A phenylalanine sits in a loop of a bacterial phage-related protein, near a tyrosine on the adjoining helix. Together with a short polar stretch and a cluster of lysines and arginines, this aromatic pair makes up the site addressed here by an antibody Fv.

Target sequence: MKIELKIIEYVADFLNDLPAELYARCVKKLKLFEEYGFFLTNTDLKKINKNLWELRTKNTRILMGKTGDTIWAVHAFYKKTNKTPKKEIDLAGKRLEKLKK

Starting antibody: VH: DVQLQESGPSLVKPSQTLSLTCSVTGDSIADDAWSWIRKFPGNRLEYMGYVDDDDDTKYNPSLKSRISITRDTSKNQYYLDLNSVTTEDTATYYCANGDLDYWGQGTLVTVSA VL: DIVLTQSPATLSVTPGNSVSLSCRASQSVLSLLHWYQQKSHESPRLLIKFASELESGIPSRFSGSGSGTDFTLSINSVETEDFGMYFCQQSANNQYTFGGGTKLEIK

Every structure and change in binding described here is a computed prediction, with no experimental observation behind it. HC and LC mark the antibody's heavy and light chains, each numbered sequentially.

At the start, aspartates in CDR-H1 and CDR-H2 face the target's basic residues, while the light chain covers its Tyr36 and Phe39. Each candidate is built on, and compared with, the best design so far, called the working design.

## HC 53 with LC 30 and 93

What does HC D53G + LC L30F + LC N93Y do? HC Asp53 forms salt bridges with target Arg56 and Arg61, LC Leu30 rests against target Tyr36 and Phe39, and LC Asn93 grazes target Phe39 and Thr41.

The modelled interface deteriorates sharply, and the antibody cannot be placed reliably. Lost charge pairing or added aromatic bulk could be responsible.

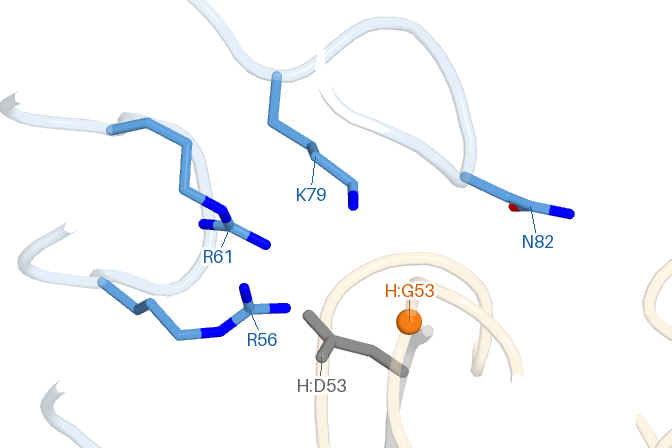
HC D53G, with the old side chain in gray, the replacement in orange, and target Arg56, Arg61, Lys79 and Asn82 in blue. Throughout, dashed lines are the polar contacts of just the one model drawn; some don't hold up in repeat predictions, and the text doesn't count them.

## A side chain at HC 98

HC Gly98, in CDR-H3, makes no lasting contact with the target. What happens with HC G98N?

Predicted affinity increases, and this becomes the working design. The asparagine lies against target Thr43 and hydrogen-bonds to it, which probably explains the gain. Elsewhere, HC Asp99 loses a like-charge encounter with target Asp44, and LC Tyr96 gives up its hydrogen bond to target Thr41.

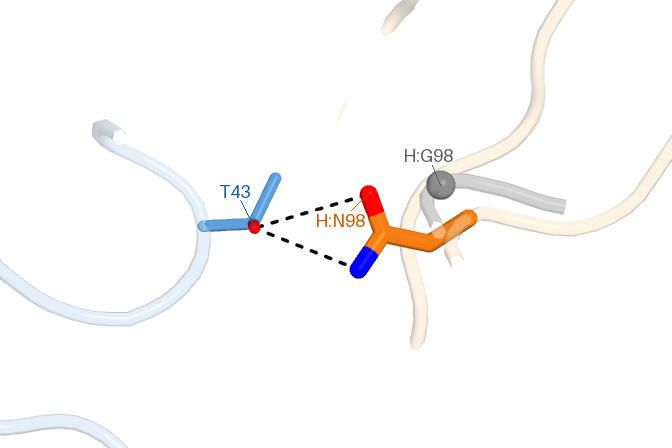
HC G98N beside target Thr43.

## Phenylalanine at LC 30

How does LC L30F fare alone, putting a ring where leucine meets target Tyr36 and Phe39?

It is predicted to be strongly deleterious, leaving no dependable model of the complex. An aromatic patch does not automatically welcome another aromatic, and the rigid ring may not fit here. This replacement could also account for the first candidate's result.

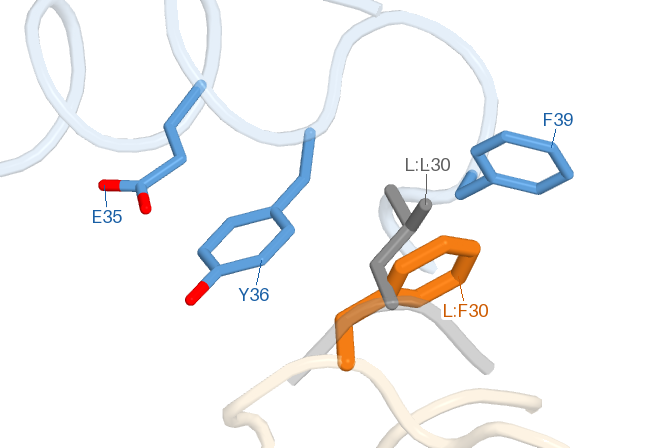
LC L30F near target Glu35, Tyr36 and Phe39.

## Aspartate at LC 30

Can a charged residue of similar size take leucine's place against target Tyr36 and Phe39, as in LC L30D?

Predicted affinity decreases steeply. The aspartate still touches both rings, and LC Asn93 even gains a backbone hydrogen bond with target Phe39. The likely cost is stripping water from a carboxylate to press it against a largely nonpolar surface.

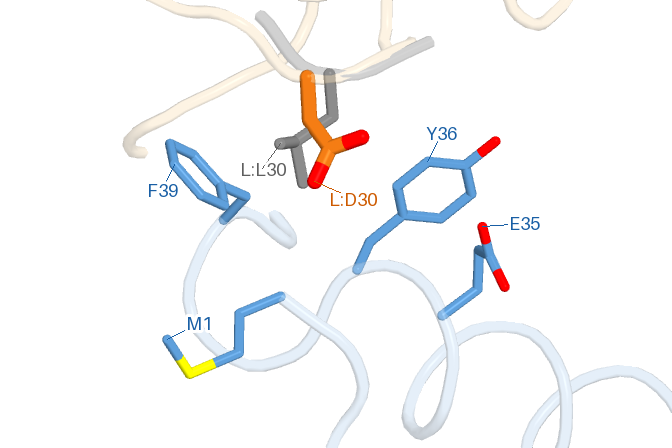
LC L30D among target Met1, Glu35, Tyr36 and Phe39.

## Neutral residues at HC 27 and 54

HC Asp27 pairs with target Lys58, and HC Asp54 with target Lys46 and Arg56, though it also sits near the target's own Glu54. What follows from HC D27Q + HC D54A?

The modelled interface deteriorates greatly. The glutamine only brushes Lys58, and LC Asn94 loses a hydrogen bond to target Asn42. New hydrogen bonds from the HC backbone to target Lys79 and Lys83 apparently cannot make up for the missing salt bridges.

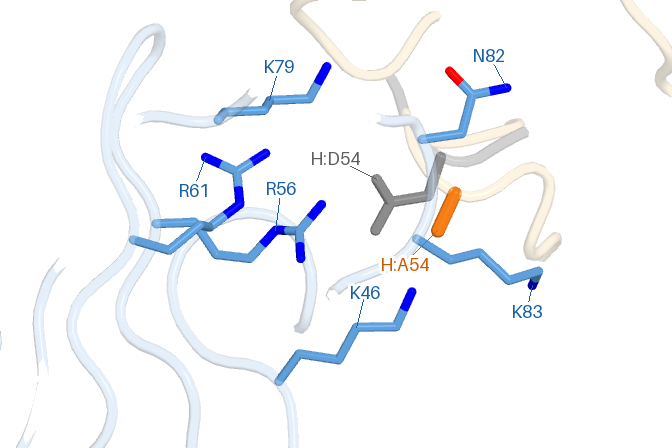
HC D54A, with target residues including Lys46, Arg56 and Lys83.

## Serine at HC 54

What if HC D54S alone puts a hydroxyl where the aspartate meets target Lys46 and Arg56?

The replacement is predicted to be deleterious. Serine hydrogen-bonds to target Arg56 and the backbone of target Asn82, but the salt bridges are gone. Negative charge here seems worth more than relief from any repulsion by target Glu54.

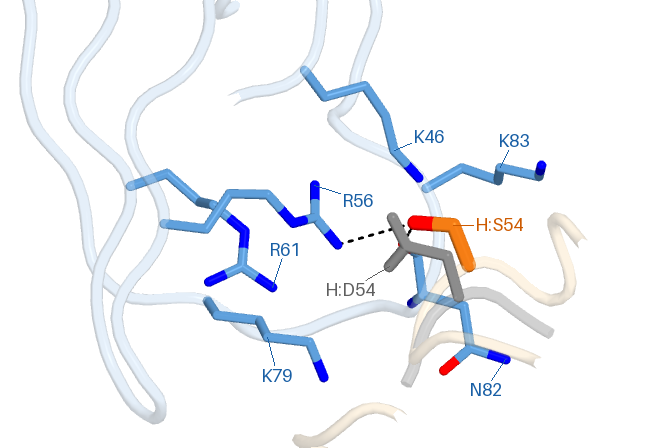
HC D54S, with target residues including Lys46, Arg56 and Asn82.

## Tryptophan at LC 50

LC Phe50, in CDR-L2, leans on Leu32 and Tyr36 of the target helix. How does the larger ring of LC F50W compare?

Predicted affinity decreases. Tryptophan keeps target Leu32 but touches target Lys28 in place of Tyr36, suggesting that its bulk is accommodated at the expense of useful aromatic packing.

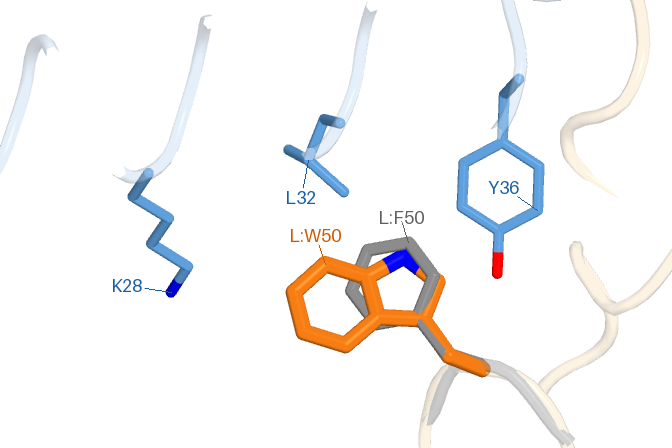
LC F50W alongside target Lys28, Leu32 and Tyr36.

## HC 31 and 98 with LC 31

What comes of HC D31K + HC N98S + LC S31H? In the working design, HC Asp31 touches target Lys58 and pairs with target Lys79, HC Asn98 hydrogen-bonds to target Thr43, and LC Ser31 sits against target Tyr36.

The combination is predicted to be highly deleterious. The new residues still touch Lys58, Thr43 and Tyr36, and LC Tyr96 regains its hydrogen bond to target Thr41. However, the Lys79 salt bridge and Thr43 hydrogen bond vanish. Those losses, and a lysine placed among lysines, are plausible causes.

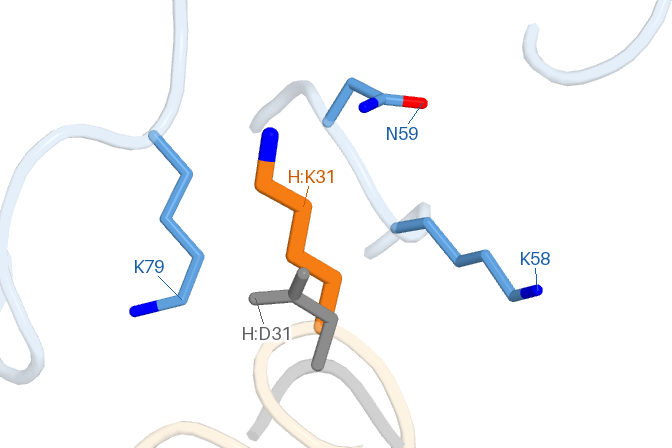
HC D31K near target Lys58, Asn59 and Lys79.

## HC 56 with LC 30

HC Asp56 forms a salt bridge with target Lys46, while LC Leu30 covers target Tyr36 and Phe39. Where does HC D56E + LC L30F lead?

The modelled interface deteriorates severely, with no trustworthy placement of the antibody. Since LC L30F does this unaided, the candidate says little about glutamate at HC 56.

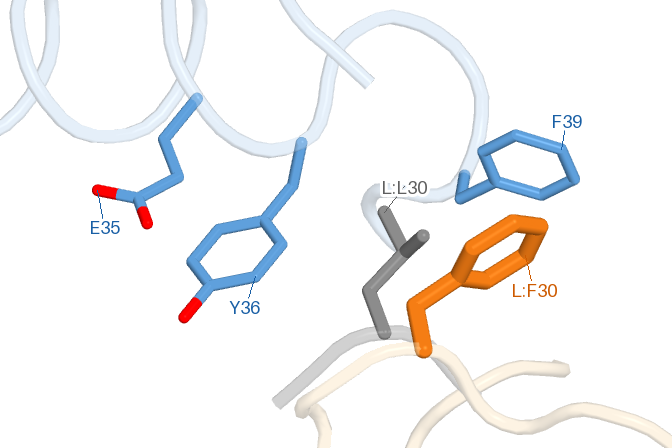
LC L30F with target Glu35, Tyr36 and Phe39.

## HC 54 with LC 31 and 93

How about HC D54E + LC S31T + LC N93L? HC Asp54 bridges target Lys46 and Arg56, LC Ser31 touches target Tyr36, and LC Asn93 only skims target Phe39 and Thr41.

The modelled interface improves, and all three replacements join the working design. HC Glu54 keeps the salt bridges, remains near target Glu54, and also reaches target Asn82 and Lys83. LC Thr31 hydrogen-bonds to Tyr36, while LC Leu93 settles against Phe39 with a hydrogen bond between their backbones. Each could help, but their contributions cannot be separated.

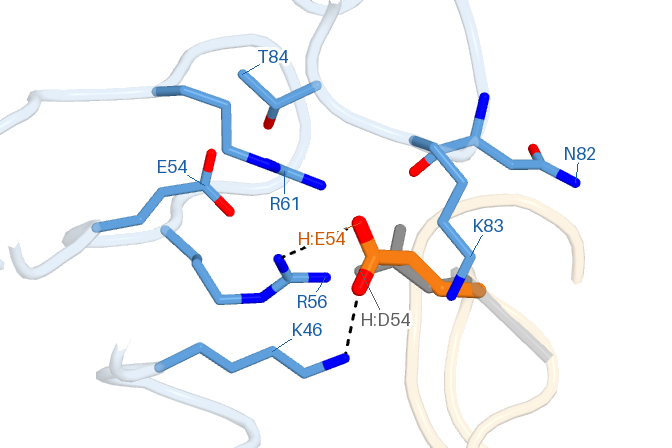
HC D54E, with target residues including Lys46, Glu54, Arg56, Asn82 and Lys83.

## HC 33 with LC 28 and 30

HC Ala33 rests on target Thr43, LC Ser28 grazes target Phe39, and LC Leu30 contacts the target's aromatic pair. What is the effect of HC A33R + LC S28V + LC L30T?

Predicted affinity decreases sharply, and no clear binding arrangement emerges. Arginine may crowd a space suited to alanine, and threonine may cover the rings poorly.

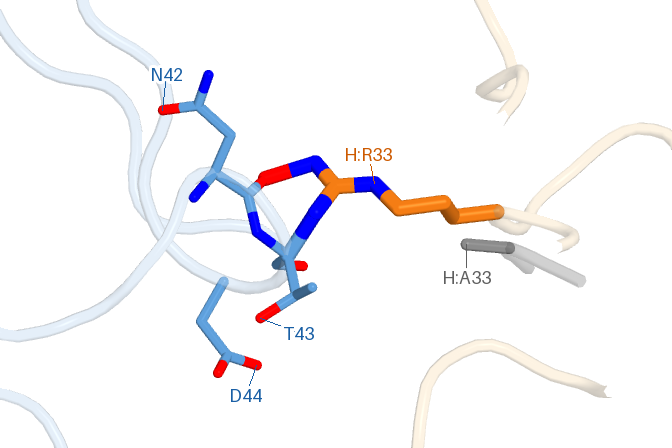
HC A33R next to target Asn42, Thr43 and Asp44.

## HC 50 with LC 92

What if one tyrosine leaves and another arrives, in HC Y50L + LC A92Y? HC Tyr50 lies against target Thr43, and LC Ala92 has only glancing contact with target Phe39.

The pair is predicted to be strongly deleterious, and the geometry of the complex becomes uncertain. Lost packing at Thr43 and crowding near Phe39 are both possible reasons.

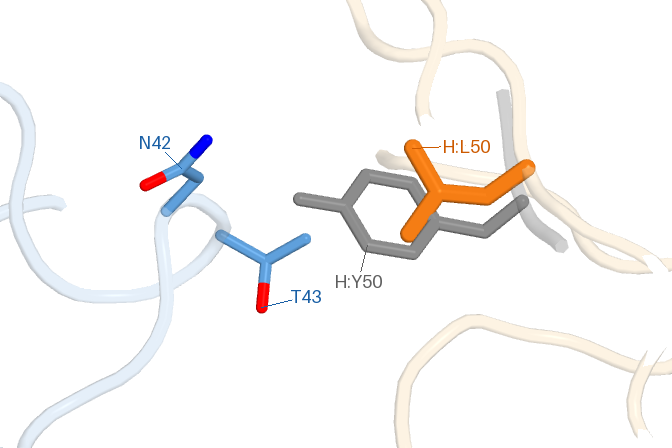
HC Y50L beside target Asn42 and Thr43.

## HC 27 with LC 32

HC Asp27 pairs with target Lys58, and LC Leu32 nestles against target Tyr36 and Phe39. How does the complex respond to HC D27G + LC L32F?

Predicted affinity decreases, and the antibody shifts. Glycine makes no stable contact, and the phenylalanine meets target Lys28 and Leu32 instead of the aromatic pair. HC Ala33 leaves target Thr43, while new contacts include HC Asp53 with target Lys46 and LC Gln27 with target Tyr36. These seem insufficient to repay the losses.

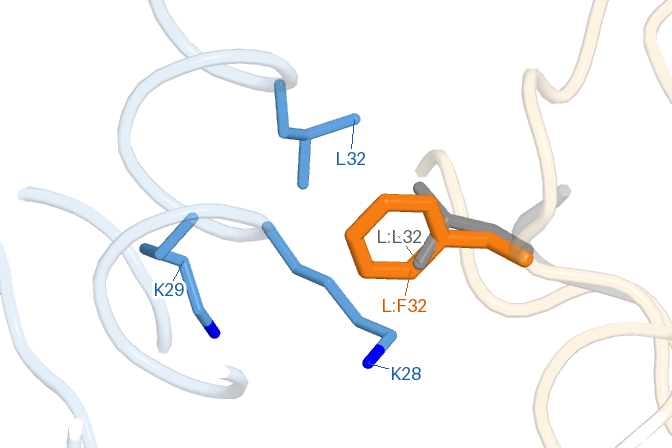
LC L32F near target Lys28, Lys29 and Leu32, with the old binder laid onto the new pose.

## HC 58 with LC 96

What does HC K58N + LC Y96I change? HC Lys58 has no persistent target contact, and LC Tyr96 touches target Thr41.

The pair is predicted to be beneficial, and both replacements enter the working design. Neither new residue holds a contact with the target, so contacts do not explain the gain. Removing a positive charge near a basic site might help, but that is conjecture.

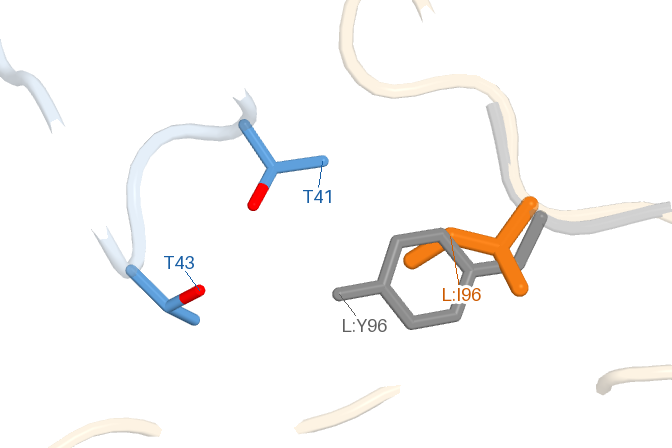
LC Y96I with target Thr41 and Thr43.

## Threonine at HC 56, methionine at LC 30

HC Asp56 now pairs with target Lys46 and Lys83, and LC Leu30 still covers target Tyr36 and Phe39. How does HC D56T + LC L30M fare?

The modelled interface deteriorates. Flexible, nonpolar methionine preserves contact with both rings, whereas threonine scarcely reaches Lys46. The lost salt bridges are the likelier cause, though methionine may carry its own cost.

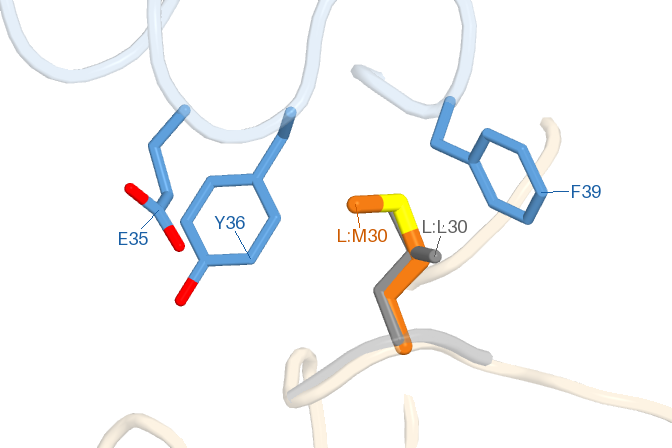
LC L30M by target Glu35, Tyr36 and Phe39.

## Glutamate at LC 32

What happens when LC L32E puts an acid in place of the other CDR-L1 leucine touching target Tyr36 and Phe39?

Predicted affinity decreases greatly, and the antibody has no well-defined position. As with aspartate at LC 30, a charge probably suits this nonpolar surface poorly.

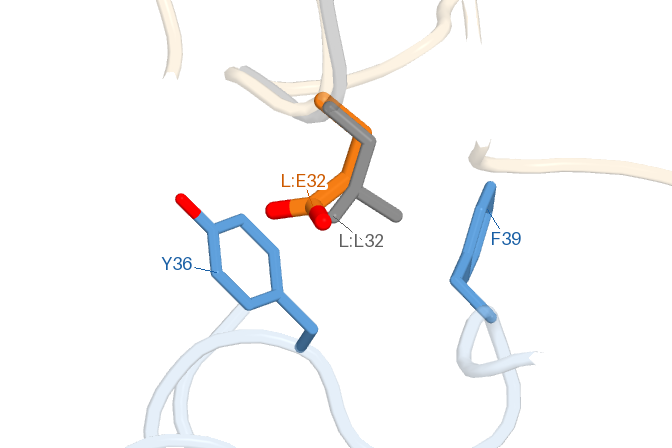
LC L32E near target Tyr36 and Phe39, with the variant laid onto the earlier design's pose.

## HC 33 with LC 32 and 93

HC Ala33 touches target Thr43, LC Leu32 meets the target's aromatic pair, and LC Leu93 holds target Phe39 through packing and a backbone hydrogen bond. What results from HC A33H + LC L32I + LC L93D?

This candidate is predicted to be severely deleterious, yielding no reliable complex. Bulk beside Thr43, altered branching at LC 32 or charge beside Phe39 could each contribute.

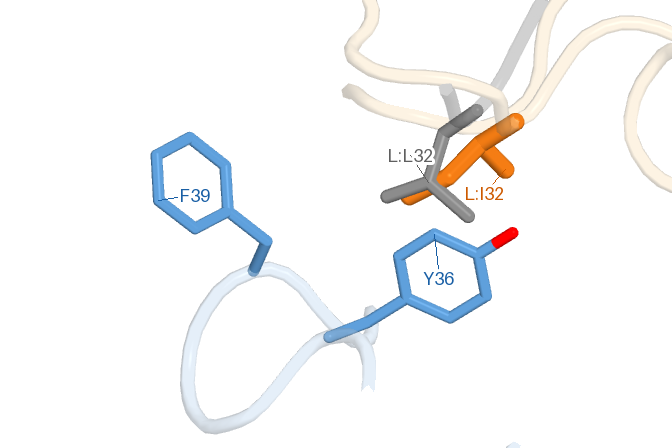
LC L32I beside target Tyr36 and Phe39.

## Tryptophans at HC 31 and LC 30

How does the site receive HC D31W + LC L30W? HC Asp31 contacts target Lys58 and pairs with target Lys79, while LC Leu30 lies on target Tyr36 and Phe39.

The modelled interface deteriorates drastically, and no new contacts can be assigned with confidence. The result echoes phenylalanine at LC 30, although removing the HC acid may matter too.

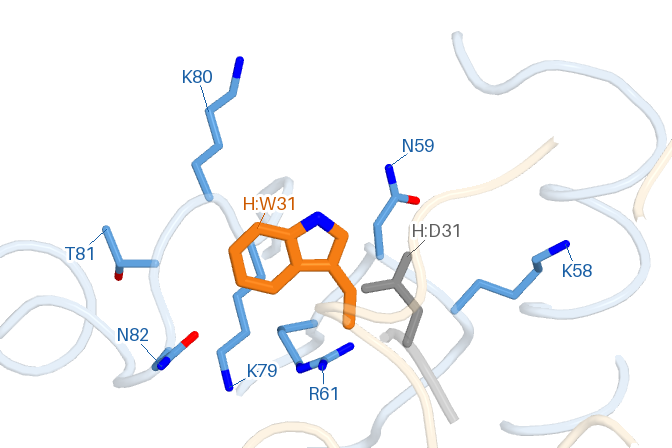
HC D31W, with target residues including Lys58, Arg61 and Lys79.

## What the predictions favor

The best design overall carries HC D54E + HC K58N + HC G98N + LC S31T + LC N93L + LC Y96I. Its predicted affinity is far above that of the starting antibody, and its interface is modelled with confidence.

Final antibody: VH: DVQLQESGPSLVKPSQTLSLTCSVTGDSIADDAWSWIRKFPGNRLEYMGYVDDEDDTNYNPSLKSRISITRDTSKNQYYLDLNSVTTEDTATYYCANNDLDYWGQGTLVTVSA VL: DIVLTQSPATLSVTPGNSVSLSCRASQSVLTLLHWYQQKSHESPRLLIKFASELESGIPSRFSGSGSGTDFTLSINSVETEDFGMYFCQQSALNQITFGGGTKLEIK

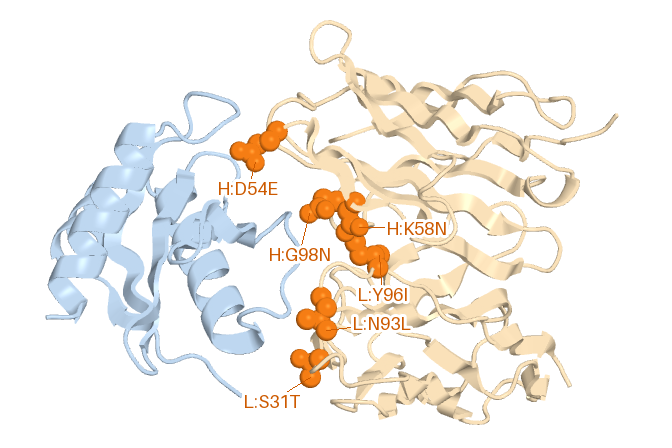
The whole final complex, with the target in pale blue, the binder in pale orange, and side chains that differ from the start as orange spheres.

Against the target's basic cluster, the predictions favor acids: HC Asp27 and Asp31 toward Lys58 and Lys79, and HC Asp52, Asp53, Glu54 and Asp56 toward Lys46, Arg56, Arg61, Lys79 and Lys83. The clearest evidence is at HC 54, where serine's hydrogen bonds fall short of a carboxylate.

Around target Tyr36 and Phe39, they favor medium-sized nonpolar side chains, especially leucine at LC 30 and 32, with LC Phe50 against the helix. LC Leu93 and LC Thr31 add packing and a hydrogen bond, though they are supported only as part of a group. At target Thr43, the favored partner is a hydrogen-bonding asparagine at HC 98, flanked by HC Ala33 and HC Tyr50.

The predictions argue against neutralizing or reversing the heavy chain's acidic contacts, putting acids at LC 30 or 32, placing a ring at LC 30, and enlarging the ring at LC 50.